Q: The target is a secreted protein from Actinomycetes.

Target sequence: MRLLRPTLATAAALCALTTGVLVAQPTQPASAAASDCTGGARGFRDHPDNAEGDTDKPRDFSVGNVRFTLEKGAYVGQQIAFGKISGETRPGDNVWMDWRADGWDNTNAVSPWLQCGPFTVRSAGQSLTTPFKRTSTDPNYQFRVCGSLISDGVVRCSQWW

Starting minibinder: MKLSRKEKRKLLKEIAKELVELAKEYAKEMGFNPNDLDDIFFIALSFAIEYYGSELTDDPIFMEVFYEYMKEHFGMTKEQFERLRREFDDFFR

Modelled complex:
């Protein structure tokens, strides 16, 4: 972009125009396994059945006939978030939810973010949800839904919410 | 008004029973297993905060009575209780 054009050498702004800001960080998550958020880990709770989230999905994108949603809902008076993959899924498709919380207690929140997952589809057409976590009104406490399809292996994420 | 320790523990046991009954009803409505001790612990303690405030769950006498209730009715071990206390605190952070 602006970095490589002879008209200008500013490194600052343009990564900011797209989701590339999220992808352009030279970052791996600090933690990236299903065990990082299952069994009650790190303030997450497992869903024994896939709870239906609110109709209004904070984030919602599709790759072909496979849908990824960041869901919100309620659990014992608290707003919660979780990630979901649905639609024409295939064995080997993955879903996960990333969480980040700059300035929060480091015993649970890790820098630069925690990857809750991946969780892998085991049969055609299966929907999966991630474990859920309580949300916050703090703008630095954010979630995104991500996934990859077995067909191309490409990681895709929503914007942070 | 001052309650004896015995009177306080009796009242707290009645509160624990009520909270667990509410938790079972919530679990049925929301699709959780109303006999799963992990879920019932979590939901009941969440209702304790909602209806009585964190002062109840910060009271060590209440927590002891709640543990005794869960042990009697769900077979909760002390190790499960300590684990679930940590998970509960982590969820609300």
């Amino acid at each position: 972009m602006r970095l490589l054009r002879p008209t200008l050498a500013t490194a600052a702004a343009l990564c900011a125009l797209t989701t590339g800001v999220l992808v352009a960080q030279p970052t791996q998550p600090a933690s990236a396994a299903a065990s990082d958020c299952t069994g009650g880990a790190r303030g997450f709770r497992d869903h024994p059945d896939n709870a239906e989230g609110d109709t209004d999905k904070p984030r919602d994108f599709s790759v072909g006939n496979v849908r990824f949603t960041l869901e919100k809902g309620a659990y014992v008076g608290q707003q919660i978030a979780f990630g979901k993959i649905s639609g024409e899924t295939r064995p080997g498709d993955n879903v996960w939810m990333d969480w980040r919380a700059d300035g929060w207690d480091n015993t649970n929140a890790v820098s630069p973010w925690l990857q809750c997952g991946p969780f892998t589809v085991r049969s055609a057409g299966q929907s999966l949800t991630t474990p859920f976590k309580r949300t916050s009104t703090d703008p630095n406490y954010q979630f995104r839904v991500c996934g990859s399809l077995i067909s191309d292996g490409v990681v895709r994420c929503s914007q942070w919410w | 008004m001052k309650l004896s320790r015995k009177e306080k523990r009796k009242l707290l046991k009645e509160i624990a029973k009520e909270l667990v009954e509410l938790a079972k009803e919530y679990a049925k409505e929301m699709g959780f297993n109303p006999n799963d001790l992990d879920d019932i612990f979590f939901i009941a303690l969440s209702f304790a905060i909602e209806y009585y405030g964190s002062e109840l769950t910060d009271d060590p006498i209440f927590m002891e009575v709640f543990y005794e209730y869960m042990k009697e009715h769900f077979g909760m071990t002390k190790e499960q209780f300590e684990r679930l206390r940590r998970e509960f605190d982590d969820f609300f952070r």

A: Every structure here, and every gain, loss or tie, is computed rather than measured.

Q: What does D38Q/D39Q do to the binder?

A: Predicted binding is about the same, so the starting design stays. In helix 2, position 39 trades a salt bridge with target R45 for a hydrogen bond to target Y75, which may compensate. Position 38 only grazes R45 either way.

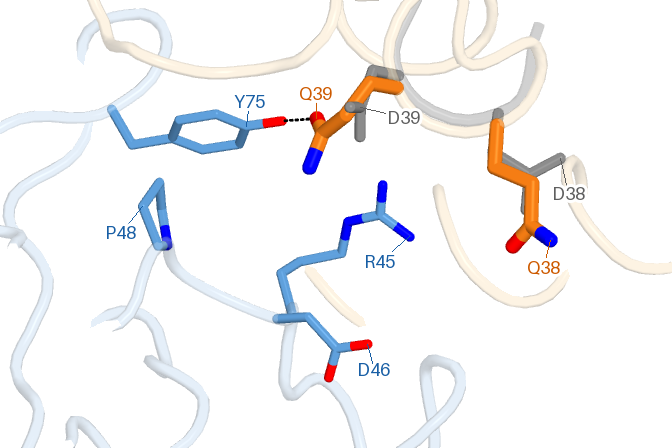
D38Q/D39Q near target R45 and Y75, with old side chains gray, new ones orange and target residues blue. In every panel, a dashed line is a polar contact in that particular model; the text follows the consensus of the predictions, so the two can differ.

Q: What about F91V?

A: This mutant underperforms badly in silico and is dropped. F91, in helix 5, rests against target R45, Y75, F132 and R134. With valine, no reliable binding arrangement emerges, probably because its short side chain cannot span that patch.

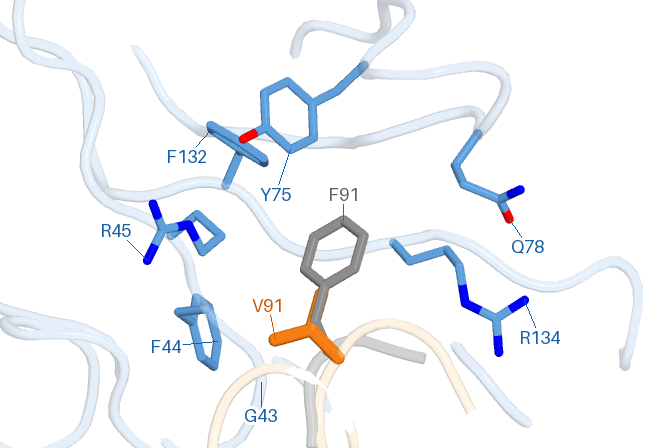
F91V laid onto the earlier design's pose, with target R45, Y75, F132 and R134.

Q: And F32Y?

A: It is predicted to bind more tightly and becomes the best design so far. Either ring at this loop position lies against target P48 and Y75, so the contacts do not explain the hydroxyl's benefit.

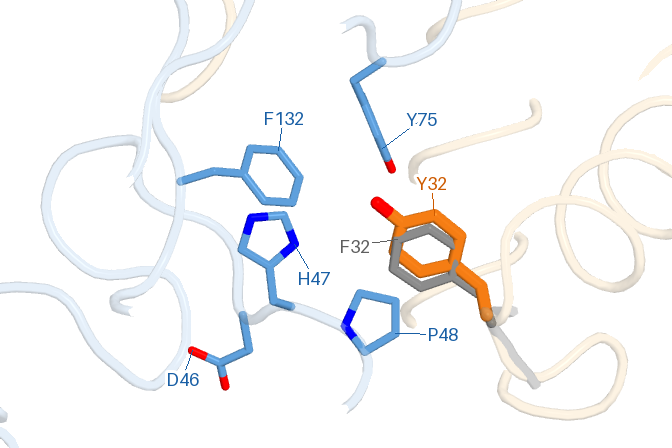
F32Y beside target H47, P48 and Y75.

Q: How does adding F47V/E50H fare?

A: It ties in silico and is not kept. In helix 2, the smaller valine still meets target V76, while histidine, like glutamate, only skims target V76 and G77.

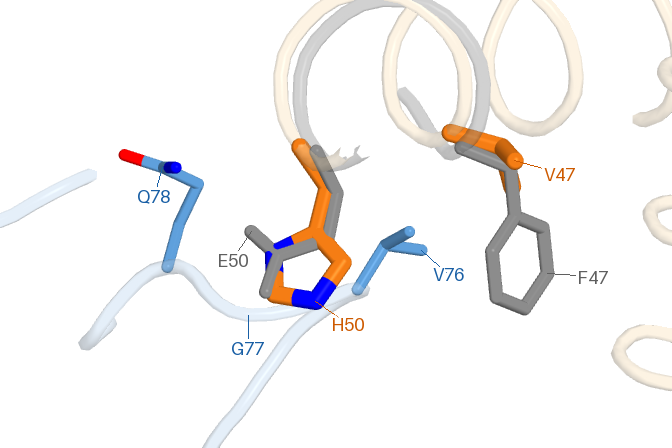
F47V/E50H with target V76, G77 and Q78.

Q: What happens with M30Y/F47Y?

A: This mutant outperforms the best design so far in silico and replaces it. Position 30, in helix 1, still just brushes target P48, and position 47 stays against target V76. Elsewhere, binder Y32 gains contact with target H47, and binder D39 loses its salt bridge to target R45. Neither swap can be credited alone.

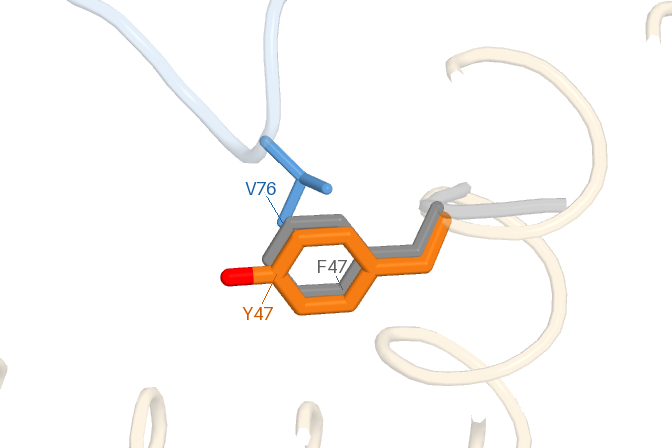
The F47Y swap beside target V76.

Q: And D39K/S46M?

A: Predicted binding is weaker, so both swaps are discarded. Position 39 goes from grazing target R45 to grazing target D46. Methionine extends serine's contact with target V76 to Y75 and Q78, but binder Y26 loses its hydrogen bond to the V76 backbone, and binder Y32 loses contact with Y75. Methionine may crowd its neighbors, or lysine's positive charge may be unwelcome near R45.

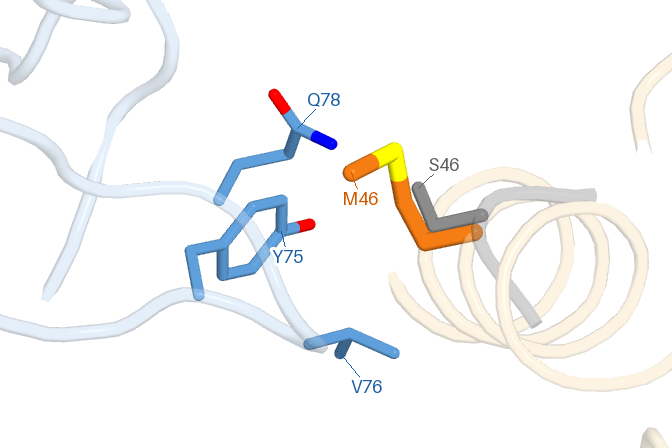
S46M with target Y75, V76 and Q78.

Q: What comes of E50T/E87L?

A: Predicted binding hardly changes, and the pair is set aside. Threonine hydrogen-bonds to the backbone of target V76, a residue glutamate scarcely reaches. In helix 5, position 87 keeps contact with target G40 but loses its salt bridge to target R45, which pairs with binder D39 again. The gains and losses may cancel.

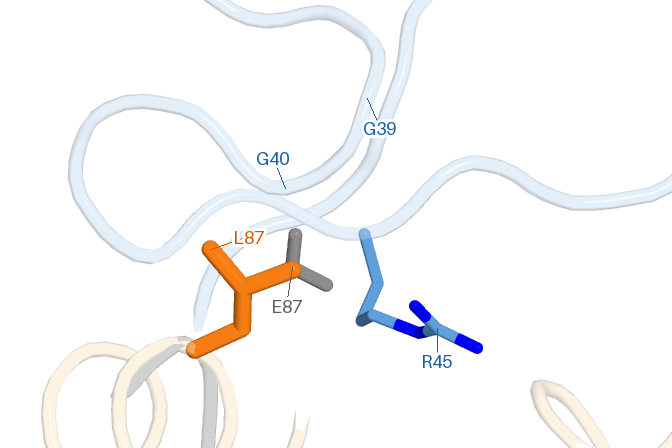
E87L near target G39, G40 and R45.

Q: What does F92Y do?

A: It comes out level in silico and is not adopted. Both rings, in helix 5, lie against target Q78 and R134. A backbone hydrogen bond from position 92 to R134 disappears, while binder D39 regains its salt bridge to target R45.

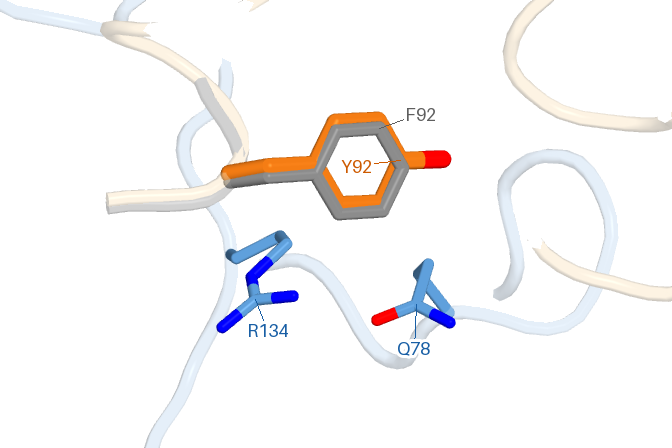
F92Y beside target Q78 and R134.

Q: How about E87F?

A: The mutant is predicted to bind more weakly, so E87 stays. Phenylalanine covers target G39 as well as G40 but cannot form glutamate's salt bridge to target R45, although binder D39 picks one up. The lost charge may matter. E50T/E87L also removes it and ties, however, so either T50 compensates there or the ring's bulk hurts here.

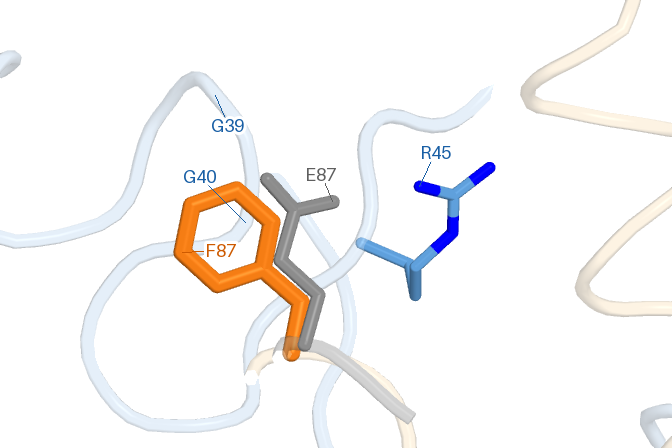
E87F with target G39, G40 and R45.

Q: And I43Q?

A: It underperforms by a wide margin in silico and is rejected. Glutamine keeps isoleucine's contact with target Y75, but binder Y26 loses its hydrogen bond to the backbone of target V76. A polar amide probably suits this helix 2 site poorly, since shedding water is costly without hydrogen bonds in return.

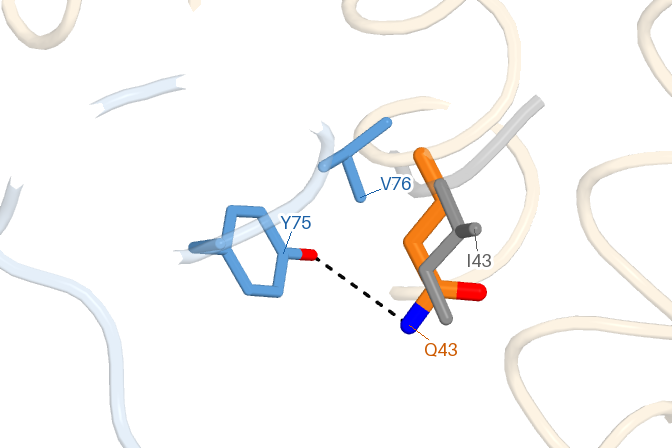
I43Q beside target Y75 and V76.

Q: What is the result of E50L/F92Y?

A: Tighter binding is predicted, making this the best design so far. Leucine settles against target V76, which glutamate only skims. Y92 preserves phenylalanine's contacts with target Q78 and R134, including the backbone hydrogen bond, and binder R93 gains its own backbone hydrogen bond to R134. Because F92Y alone ties, the nonpolar match of leucine with valine is the likelier cause, though the swaps may cooperate.

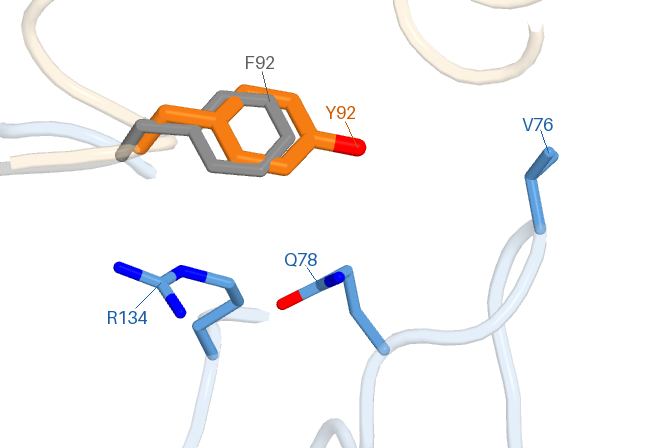
F92Y with target V76, Q78 and R134.

Q: What does D90E change?

A: Very little in predicted binding, so D90 remains. Aspartate, in helix 5, lightly touches target G43 and N108. The longer glutamate lies against target R42 and G43, with no evident benefit.

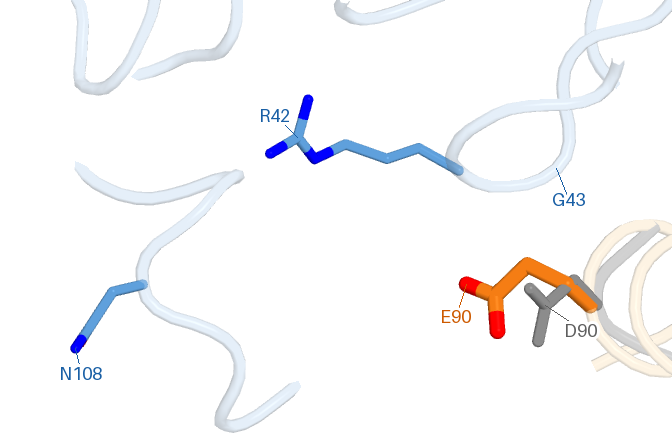
D90E near target R42, G43 and N108.

Q: And D90E/R93Q?

A: This mutant matches the best design so far in silico and is not carried forward. Position 90 now makes fuller contact with target N108. At the binder's tip, glutamine keeps arginine's backbone hydrogen bond to target R134, adding contact with target N106 and a hydrogen bond to N108. Such polar loop contacts may offer little over contact with water.

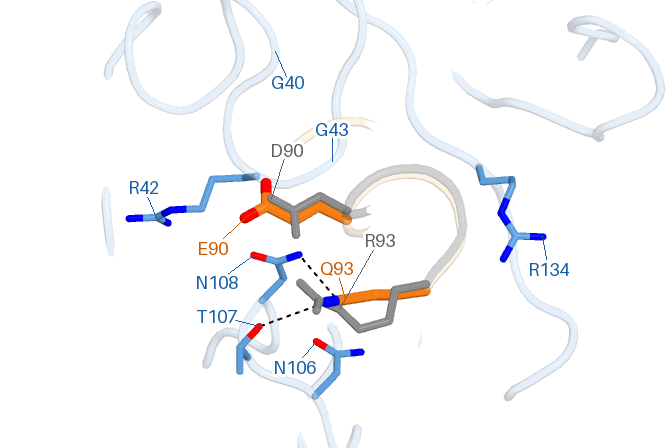
D90E/R93Q with target N106, N108 and R134.

Q: How does F91W fare?

A: It is predicted to bind far more weakly, and F91 stays. Tryptophan retains phenylalanine's partners and adds target Q78, I80 and K133, with a hydrogen bond to Q78. Binder Y92 also bonds to Q78 and binder D39 pairs with target R45, while binder R93 loses its bond to target R134. These contacts do not readily explain so large a drop; the bigger ring may strain the fit.

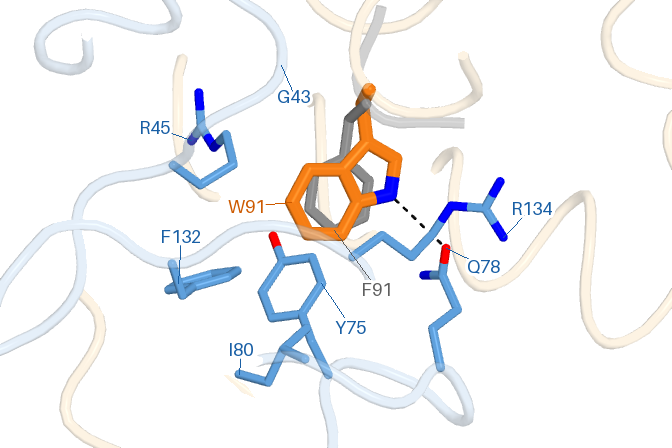
F91W among target R45, Y75, Q78, I80, F132 and R134.

Q: What about G31Y/D39Y?

A: In silico it underperforms severely and is discarded. Beforehand, binder G31 only brushes target P48, as D39 does target R45; afterward, the binder cannot be placed reliably. The loop may need glycine's flexibility, or either tyrosine may lack room, but the effects cannot be separated.

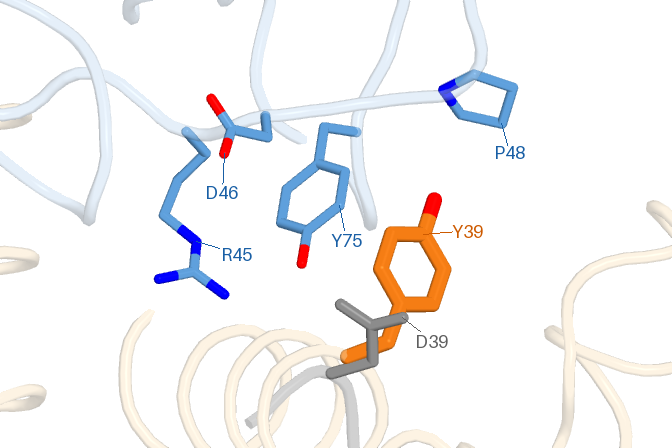
D39Y laid onto the earlier design's pose, with target R45, D46, P48 and Y75.

Q: And L50Q/F91V?

A: Much weaker binding is predicted, so neither swap is kept. Binder L50 normally meets target V76, and F91 meets target R45, Y75, F132 and R134, but this mutant yields no dependable complex. F91V alone does the same to the starting design, so it probably suffices, leaving the effect of L50Q unknown.

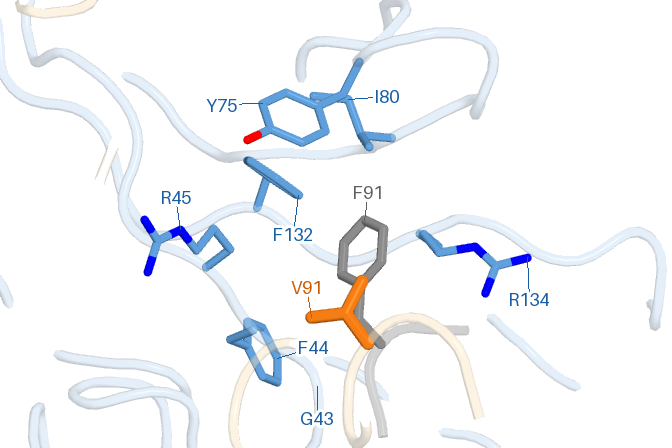
F91V with target R45, Y75, F132 and R134.

Q: Which design is best overall?

A: The one carrying M30Y/F32Y/F47Y/E50L/F92Y. It far outperforms the start in silico, and its interface is modelled with confidence.

Its sequence: MKLSRKEKRKLLKEIAKELVELAKEYAKEYGYNPNDLDDIFFIALSYAILYYGSELTDDPIFMEVFYEYMKEHFGMTKEQFERLRREFDDFYR

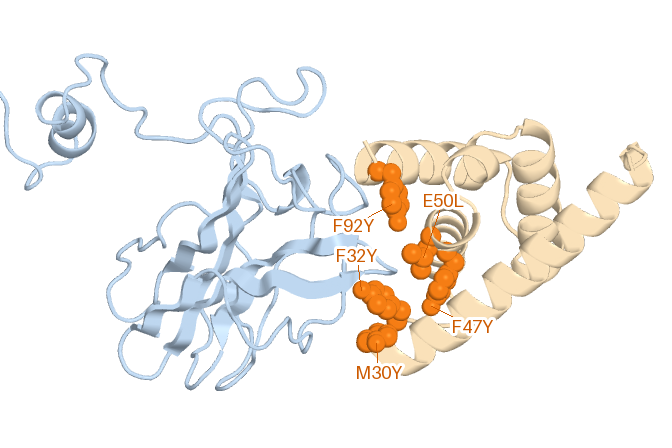
The final complex, with the target pale blue, the binder pale orange and side chains that differ from the start as orange spheres.

Q: What does this target want from a binder?

A: The predictions favor aromatic and nonpolar side chains around target Y75 and V76. Binder Y26, Y32, F42 and I43 meet Y75, while Y26, Y47, L50 and the small S46 gather around V76. Tyrosine is preferred to phenylalanine at binder position 32, beside target H47 and P48.

In helix 5, they favor phenylalanine at 91 against target R45, Y75, F132 and R134, an aromatic ring at 92 against target Q78 and R134, and glutamate at 87 to pair with R45. Binder residues 91 to 93 also make backbone hydrogen bonds to R134.

The predictions argue against shrinking or enlarging binder F91, making position 43 polar or putting a bulky ring at 87, and against the pairs D39K/S46M and G31Y/D39Y. Extra polar contacts from binder positions 90 and 93 bring no predicted advantage.